Tuning a minibinder against a Staphylococcus tRNA methyltransferase

The target is tRNA (adenine(22)-N(1))-methyltransferase from Staphylococcus, possibly just one domain of it: TVCNYLVPGNLADIGSDHAYLPIYAIQHGLITHAIAAEVIKGPFEAATKNVSENQLNDVIDVRLGDGLSVLRQNASIHNITICGMGGPLIARILKEGRIHVTNGPRLILQSNIQTEVLRYTLRTLNYQNIEEVIMEEKGHIYEIVVAAHMGHQDHLDKKELKFGPKLLQNKNEIFYKKWR

The starting design is a 75-residue minibinder: SPSFLANPEERRDFARWLAVLVERLADDVRKYRREARDGGDPKLAAYAERLEHKSRFFEALARLVREEDRRLRAQ

A model of the two together, with the target as the first chain:
């Protein structure tokens, strides 16, 4: 799951949705500090209130901004989570925030559609897909891509880009349901 | 994955947290849809829609964790 793939250290949670994930991860000792990014003022204020009510203001920083722009120069980030977005939007966020991913934070990315676009972008950022999960709920397919930075660009062929290199190695019932 | 979810108690705690999270997100979706409608705010409407998809993802994850727990208990 998303929590199992976090490495110790600091987390940037993009589109954090009231900081629920950062709060859980800190309370369970999975990470030590977090930046929770929100792009809209209402949700930003709600996240700030939620963090305060959990007494985590000293370790969770809620920031208003678009994508990875909320990370400042010299940010020490070990994990980036992006959940609940389409593949193209996640890809845009990573490309625009390239300076923050060249230092090699772990990426845990939950894609709703067009995950092939995301897989392609990860190659250009020198990330290797180390785990992929596919799930279904009420007829909708959800994918998770977990990626680790490497010193060079790996290669994925057309099949791997489309279907997922790790999903191809462990095809399950939901994988076949998606591609039937 | 190793570690955190290998422990049955931690697995069940996570599943419970996910269930609470899904309920909270559903409330947030309803709240932000109402606010977007009342204020004519298309950015907030789009946010609410993305939040609804995120809620469905966490619901799927909760099901996956519960199914994995059931499978491991049957061993």
């Amino acid at each position: 799951t998303v929590c199992n793939y976090l490495v110790p250290g600091n987390l940037a949670d993009i589109g954090s949705d009231h900081a629920y994930l950062p709060i859980y991860a800190i309370q369970h000792g999975l990470i030590t500090h977090a930046i929770a990014a929100e792009v809209i003022k209402g949700p930003f204020e709600a996240a700030t209130k939620n963090v305060s009510e959990n007494q985590l203001n000293d370790v969770i920083d809620v920031r208003l901004g678009d994508g990875l722009s909320v990370l400042r120069q010299n940010a020490s980030i070990h994990n980036i989570t992006i959940c609940g977005m389409g593949g193209p939007l996640i890809a845009r966020i990573l490309k625009e925030g390239r300076i923050h991913v060249t230092n090699g934070p772990r990426l845990i990315l939950q894609s709703n559609i067009q995950t092939e676009v995301l897989r392609y972008t990860l190659r250009t950022l020198n990330y290797q897909n180390i785990e992929e999960v596919i799930m279904e709920e009420k007829g909708h397919i959800y994918e998770i891509v977990v990626a680790a930075h490497m010193g060079h660009q790996d290669h994925l062929d057309k099949k791997e880009l489309k279907f997922g290199p790790k999903l191809l190695q462990n095809k399950n019932e939901i994988f076949y349901k998606k591609w039937r | 994955s190793p570690s955190f979810l290998a422990n049955p108690e931690e697995r069940r705690d996570f599943a419970r947290w996910l269930a609470v999270l899904v309920e909270r997100l559903a409330d947030d979706v309803r709240k932000y849809r109402r606010e977007a409608r009342d204020g004519g705010d298309p950015k907030l409407a789009a946010y609410a829609e993305r939040l609804e998809h995120k809620s469905r993802f966490f619901e799927a994850l909760a099901r996956l964790v519960r199914e994995e727990d059931r499978r491991l208990r049957a061993q």

The binder lays two helices across the site. Helix 1 runs along target H18, Y20, Y24 and H28, with the loop before it near the target's N-terminus. Helix 2 passes from target I40 and P43, over D17 and G84, to a strand surface bearing M135, E137 and Y142. All structures and binding effects here are computed estimates that experiments would have to confirm.

Does F14W+L21A+R56W raise, lower or preserve binding to the target? It lowers predicted binding, so the starting design remains the running best. Binder W14 and A21 touch the same target residues as their predecessors. Binder W56 spreads onto target E137 and K138 but gives up the arginine's hydrogen bond to target H140. That loss, or thinner coverage of target Y20 by alanine, may be the cost, though the three substitutions cannot be separated.

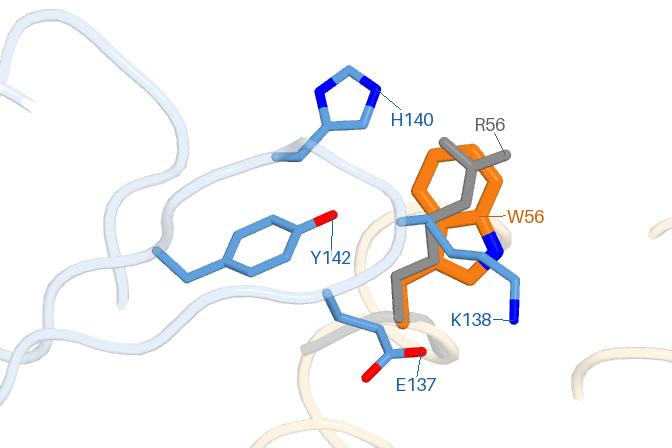
R56W is shown beside target E137, K138, H140 and Y142, with the old side chain gray, the new one orange and the target's residues blue. Throughout, dashed lines are the polar contacts of just the one model drawn; some don't hold up in repeat predictions, and the text doesn't count them.

Would you expect Y32S+R56V+A60L to destabilise the complex? Yes, it is predicted to be greatly destabilised, and the set is dropped. In the running best, binder Y32 and R56 hydrogen-bond to target H18 and H140 respectively, while binder A60 sits against target M135 and E137. The variant cannot be placed reliably, so its contacts are unknown. Shortening two bonding side chains while crowding a small position is a plausible cause.

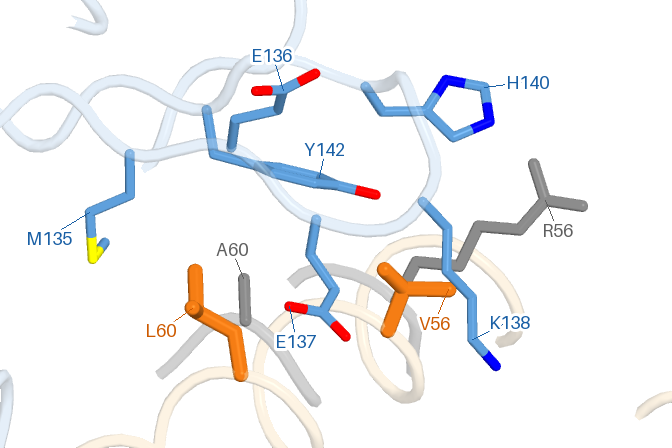
R56V+A60L is shown with target M135, E137, H140 and Y142.

Suppose someone claims that R24L+Y47N+F57H makes a better binder than the running best. Should you agree? No, it is predicted to bind far worse. Binder R24 normally rests on target Y20, binder Y47 on target I40 and P43, and binder F57 among target Q110, M135, Y142 and I144. No trustworthy arrangement emerges for the variant, but replacing two large aromatic groups with smaller, more polar ones could remove much of that packing.

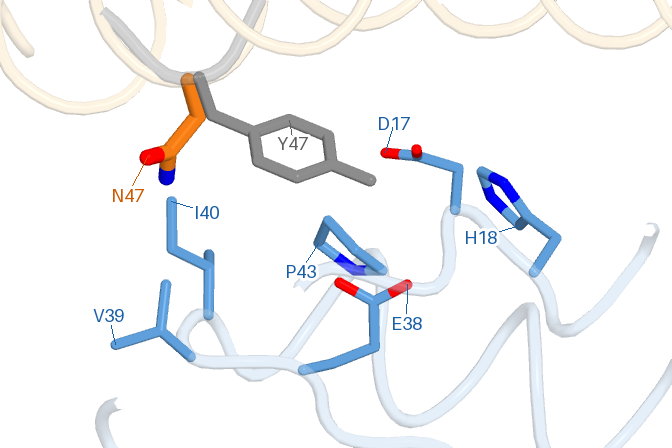
Y47N is overlaid on the earlier design's pose, near target D17, E38, I40 and P43.

Does S3E+D13R+L61K strengthen or weaken the complex? It weakens the modelled complex greatly and is discarded. Binder S3 only grazes target N4, but binder D13 hydrogen-bonds to target H28 and binder L61 lies against target T1 and M135. The variant's position is uncertain, so we can only infer that the charge reversal disrupts the bond, or that lysine is poorly suited to a greasy contact.

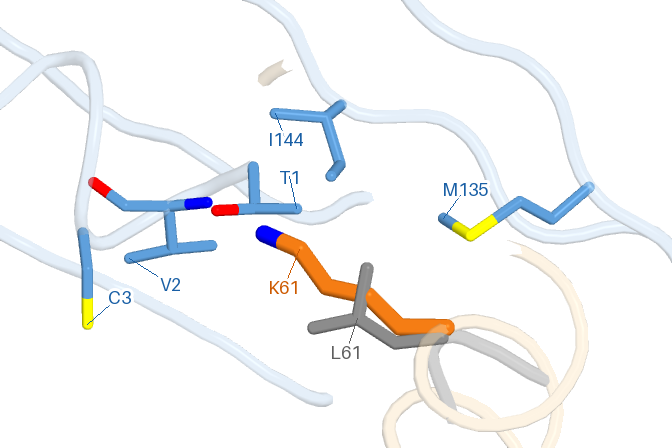
L61K is shown with target T1, V2, M135 and I144.

If R24I+Y32H went into the binder, would the complex be more or less stable? It is predicted to be about equally stable, and the running best stays. Binder I24 rests on target Y20 as arginine does, suggesting that this contact mainly needs a hydrocarbon surface. Binder H32 loses the tyrosine's hold on target H18 and P43. That hold appears dispensable here, unless the isoleucine compensates.

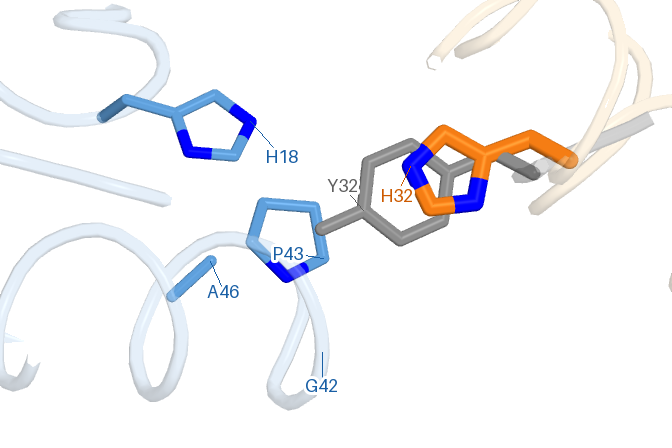
Y32H is shown with target H18, G42, P43 and A46.

Is binding raised, lowered or preserved by F14K+L21F+R56H? Predicted binding is sharply lowered, and nothing is kept from this step. Binder F14 ordinarily covers target C3 and Y24, binder L21 meets target Y20, and binder R56 bonds to target H140. With no dependable structure for the variant, the cause is open, although putting a charge where an aromatic ring packs is a reasonable suspect.

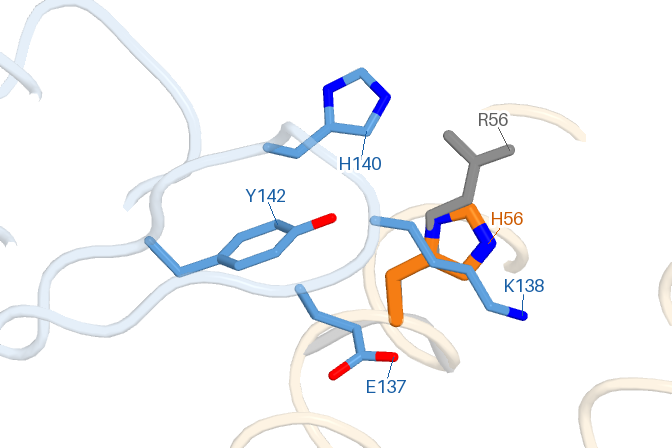
R56H is shown with target E137, K138, H140 and Y142.

Would you expect K54E+F57I to destabilise the complex? Yes, the predicted loss of stability is large, and the pair is rejected. Binder K54 forms a salt bridge with target D17 and a hydrogen bond to the backbone of target G15. Glutamate loses both and puts one negative charge beside another. Binder I57 also falls short of target M135 and I144, which phenylalanine reaches. Repulsion and reduced packing may both contribute.

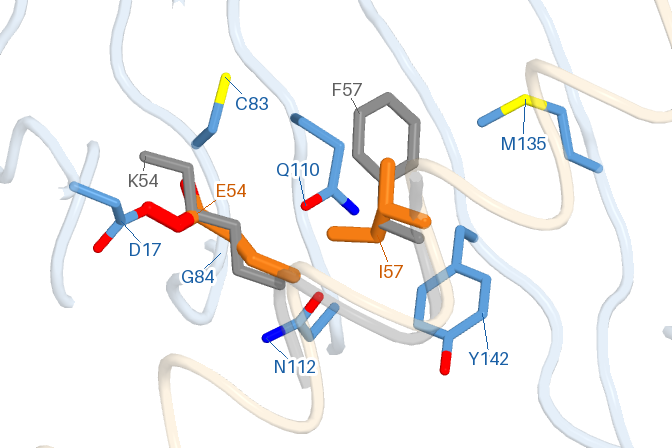
K54E+F57I is shown with target D17, C83, Q110, M135 and Y142.

The next claim is that L25H+F58-neighbouring F57Y outbinds the running best. Agree or disagree? Disagree, since predicted binding is about equal, and the pair is not adopted. Binder H25 keeps the contact with target Y20 and adds target D17. Binder Y57 retains target Q110 and Y142 but leaves M135 and I144. Isoleucine loses those same contacts, which hints that K54E accounts for much of the previous step's decline.

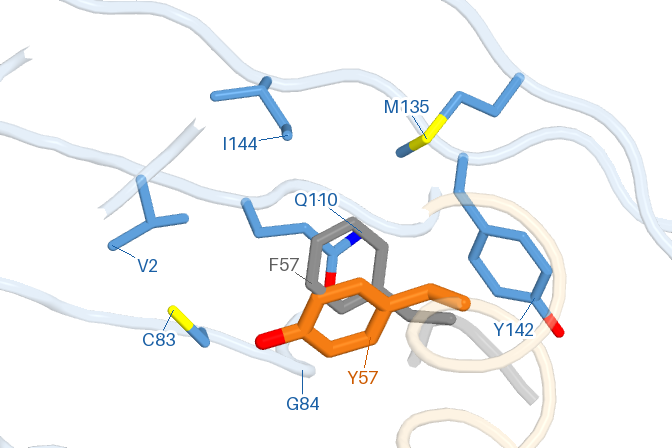
F57Y is shown with target Q110, M135, Y142 and I144.

Does Y47K+F57M+A60S strengthen or weaken the complex? By prediction it does neither appreciably, so the starting design still stands. Binder K47 replaces a hydrogen bond to target D17 with salt bridges to target D17 and E38, still lying along I40 and P43. Binder M57 keeps most of the ring's packing, and binder S60 bonds to the backbone of target E136. Losses elsewhere, including the salt bridge from binder E59 to target K138, may offset these gains.

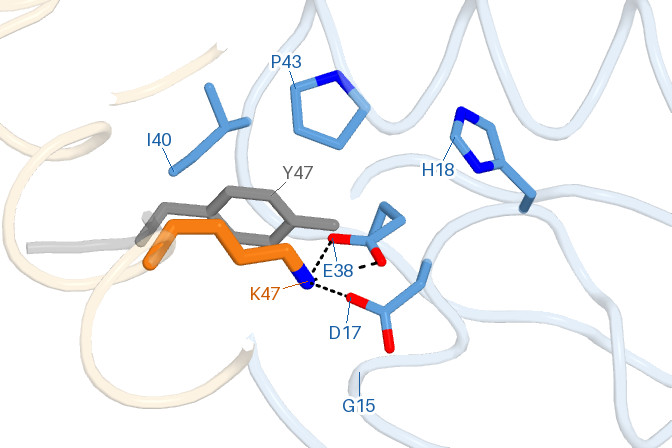
Y47K is shown with target D17, E38, I40 and P43.

Does L21A+K43G+L51V raise, lower or preserve binding? It lowers computed binding and is set aside. Binder A21 still touches target Y20, binder position 43 barely reaches target I40 either way, and binder V51 withdraws from target D17. All three side chains shrink, and glycine tends to loosen a helix, so poorer packing and a less steady helix are both possible. L21A again appears in a losing set, though it is not tested alone.

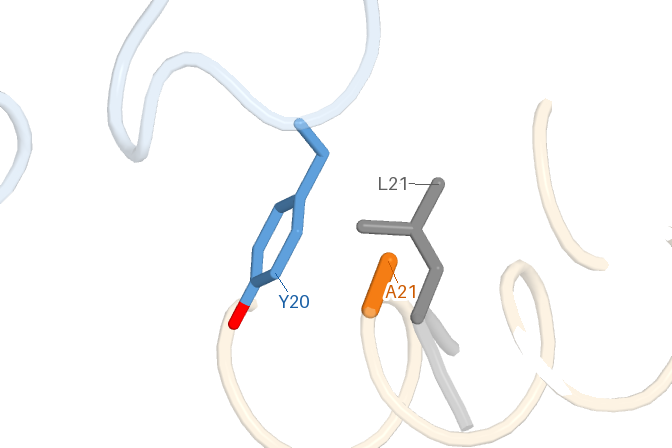
L21A is shown beside target Y20.

Would you expect S3A+L21F+K54Q to destabilise the complex? Yes, the prediction is a less stable complex, and the running best is unchanged. Binder A3 gives up only a faint contact, and binder F21 stays on target Y20. Binder Q54 bonds to the backbone of target C83 but loses the lysine's links to target G15 and D17. Together with K54E, this suggests a preference for positive charge here, although L21F could share the blame.

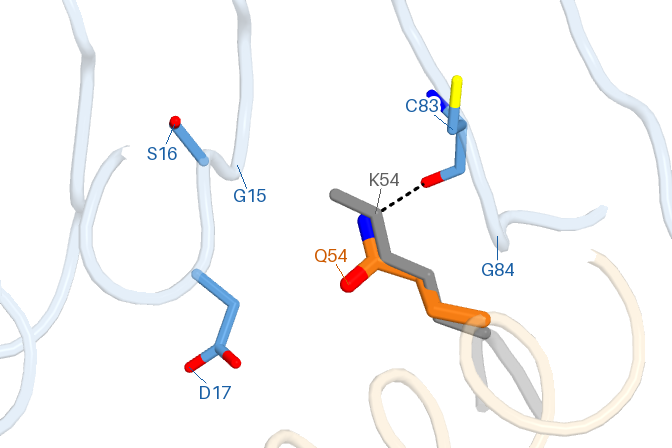
K54Q is shown with target G15, D17, C83 and G84.

Consider the claim that D28W+R50M gives a better binder than the running best. Should you agree? Yes, it is predicted to bind better and becomes the running best. Binder W28 trades the aspartate's hydrogen bonds to target H18 and Y20 for a broad ring against target H18 and A46. Binder M50 settles on target G84 and M85, whereas arginine only skims G84. Added nonpolar contact at either position may outweigh the lost bonds.

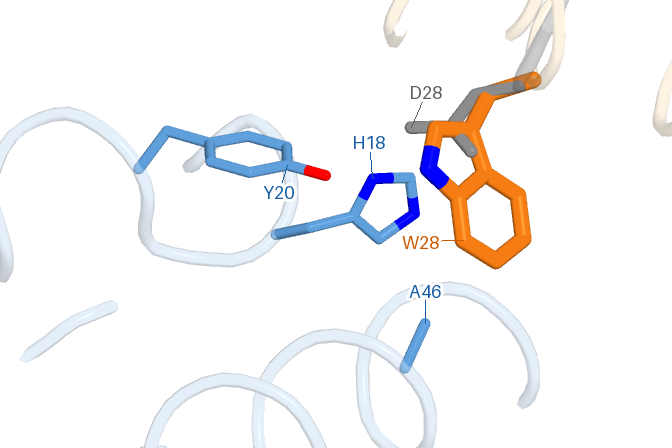
D28W is shown with target H18, Y20 and A46.

If F4Y+W17F+R24K went into this binder, would the complex be more or less stable? It is modelled as more stable, and all three substitutions are carried forward. Binder Y4 brings a hydroxyl and now hydrogen-bonds to target Y24 while staying against L30. Binder F17 covers target Y20, L21 and Y24 just as tryptophan does, and binder K24 remains on target Y20. Binder W28 also gains a bond to target Y20, though binder M50 slips off target M85. The new bonds may explain the gain, but no single substitution can be credited.

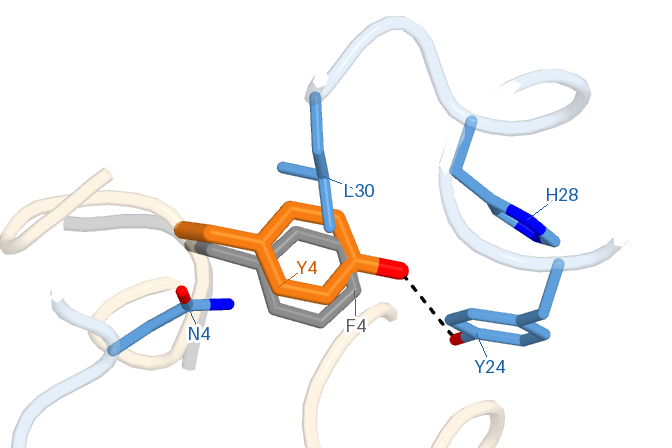
F4Y is shown with target N4, Y24, H28 and L30.

Does M50Y+F58Y+L64H raise, lower or preserve binding? It raises predicted binding, and this variant takes over as the running best. Binder M50 and F58 scarcely reach the target beforehand. Now binder Y50 lies on target M85 and bonds to the backbone of G15, while binder Y58 bonds to target D17. Binder H64 keeps the contact with target M135 and adds V133. Rings with polar groups seem suited to a surface that mixes greasy patches with hydrogen-bond partners, although their individual shares are unknown.

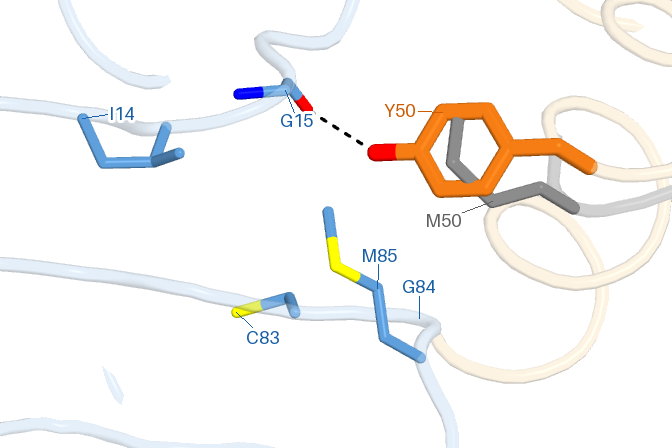
M50Y is shown with target G15, C83, G84 and M85.

Would you expect Y4W+F17Q+L61M to destabilise the complex? Yes, it is predicted to be much less stable, and the set is discarded. Binder W4 loses the tyrosine's bond to target Y24. Binder Q17 touches only target Y24, abandoning target Y20 and L21, and binder M61 shifts from target M135 toward V2. Uncovering the nonpolar patch beneath binder position 17 is a likely contributor, alongside the lost bond.

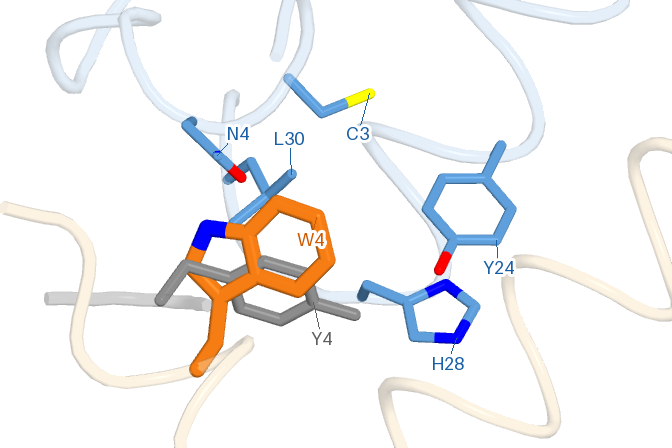
Y4W is shown with target C3, N4, Y24, H28 and L30.

The best design overall carries F4Y+W17F+R24K+D28W+R50Y+F58Y+L64H. It is predicted to bind far better than the start, and its interface is modelled with confidence.

Its sequence is: SPSYLANPEERRDFARFLAVLVEKLADWVRKYRREARDGGDPKLAAYAEYLEHKSRFYEALARHVREEDRRLRAQ

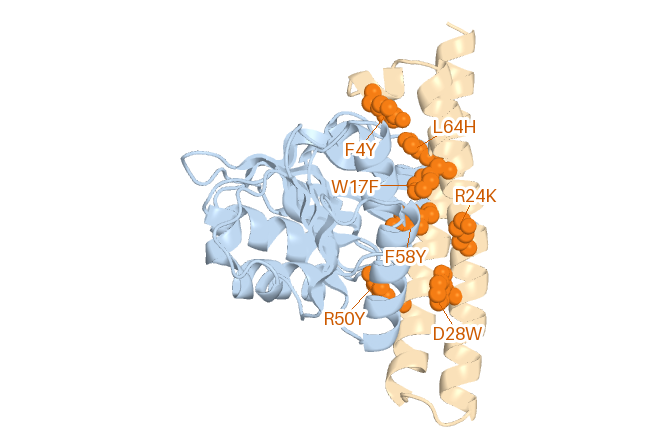
The whole final complex is shown with the target pale blue, the binder pale orange and the side chains that differ from the start as orange spheres.

What does this target want from a binder? Along helix 1, the predictions favor aromatic side chains at binder positions 14 and 17 and leucine at 21, covering the patch around target Y20 and Y24. They also favor designs with tryptophan at binder position 28, against target H18 and A46, and tyrosine at binder position 4, bonding to target Y24. Binder position 24 seems more permissive, accepting arginine, lysine or isoleucine.

Along helix 2, they favor binder K54 flanked by Y50 and Y58, offering hydrogen-bond donors around target G15 and D17. The strand surface is served by a sizeable, largely nonpolar side chain at binder position 57, such as phenylalanine, with binder R56, L61 and H64 nearby. The predictions argue against an acid at binder position 54, charged or strongly polar groups at 14, 17 and 61, and trimming the leucines at 21 and 51. Because every substitution is tested alongside others, each of these preferences remains an inference.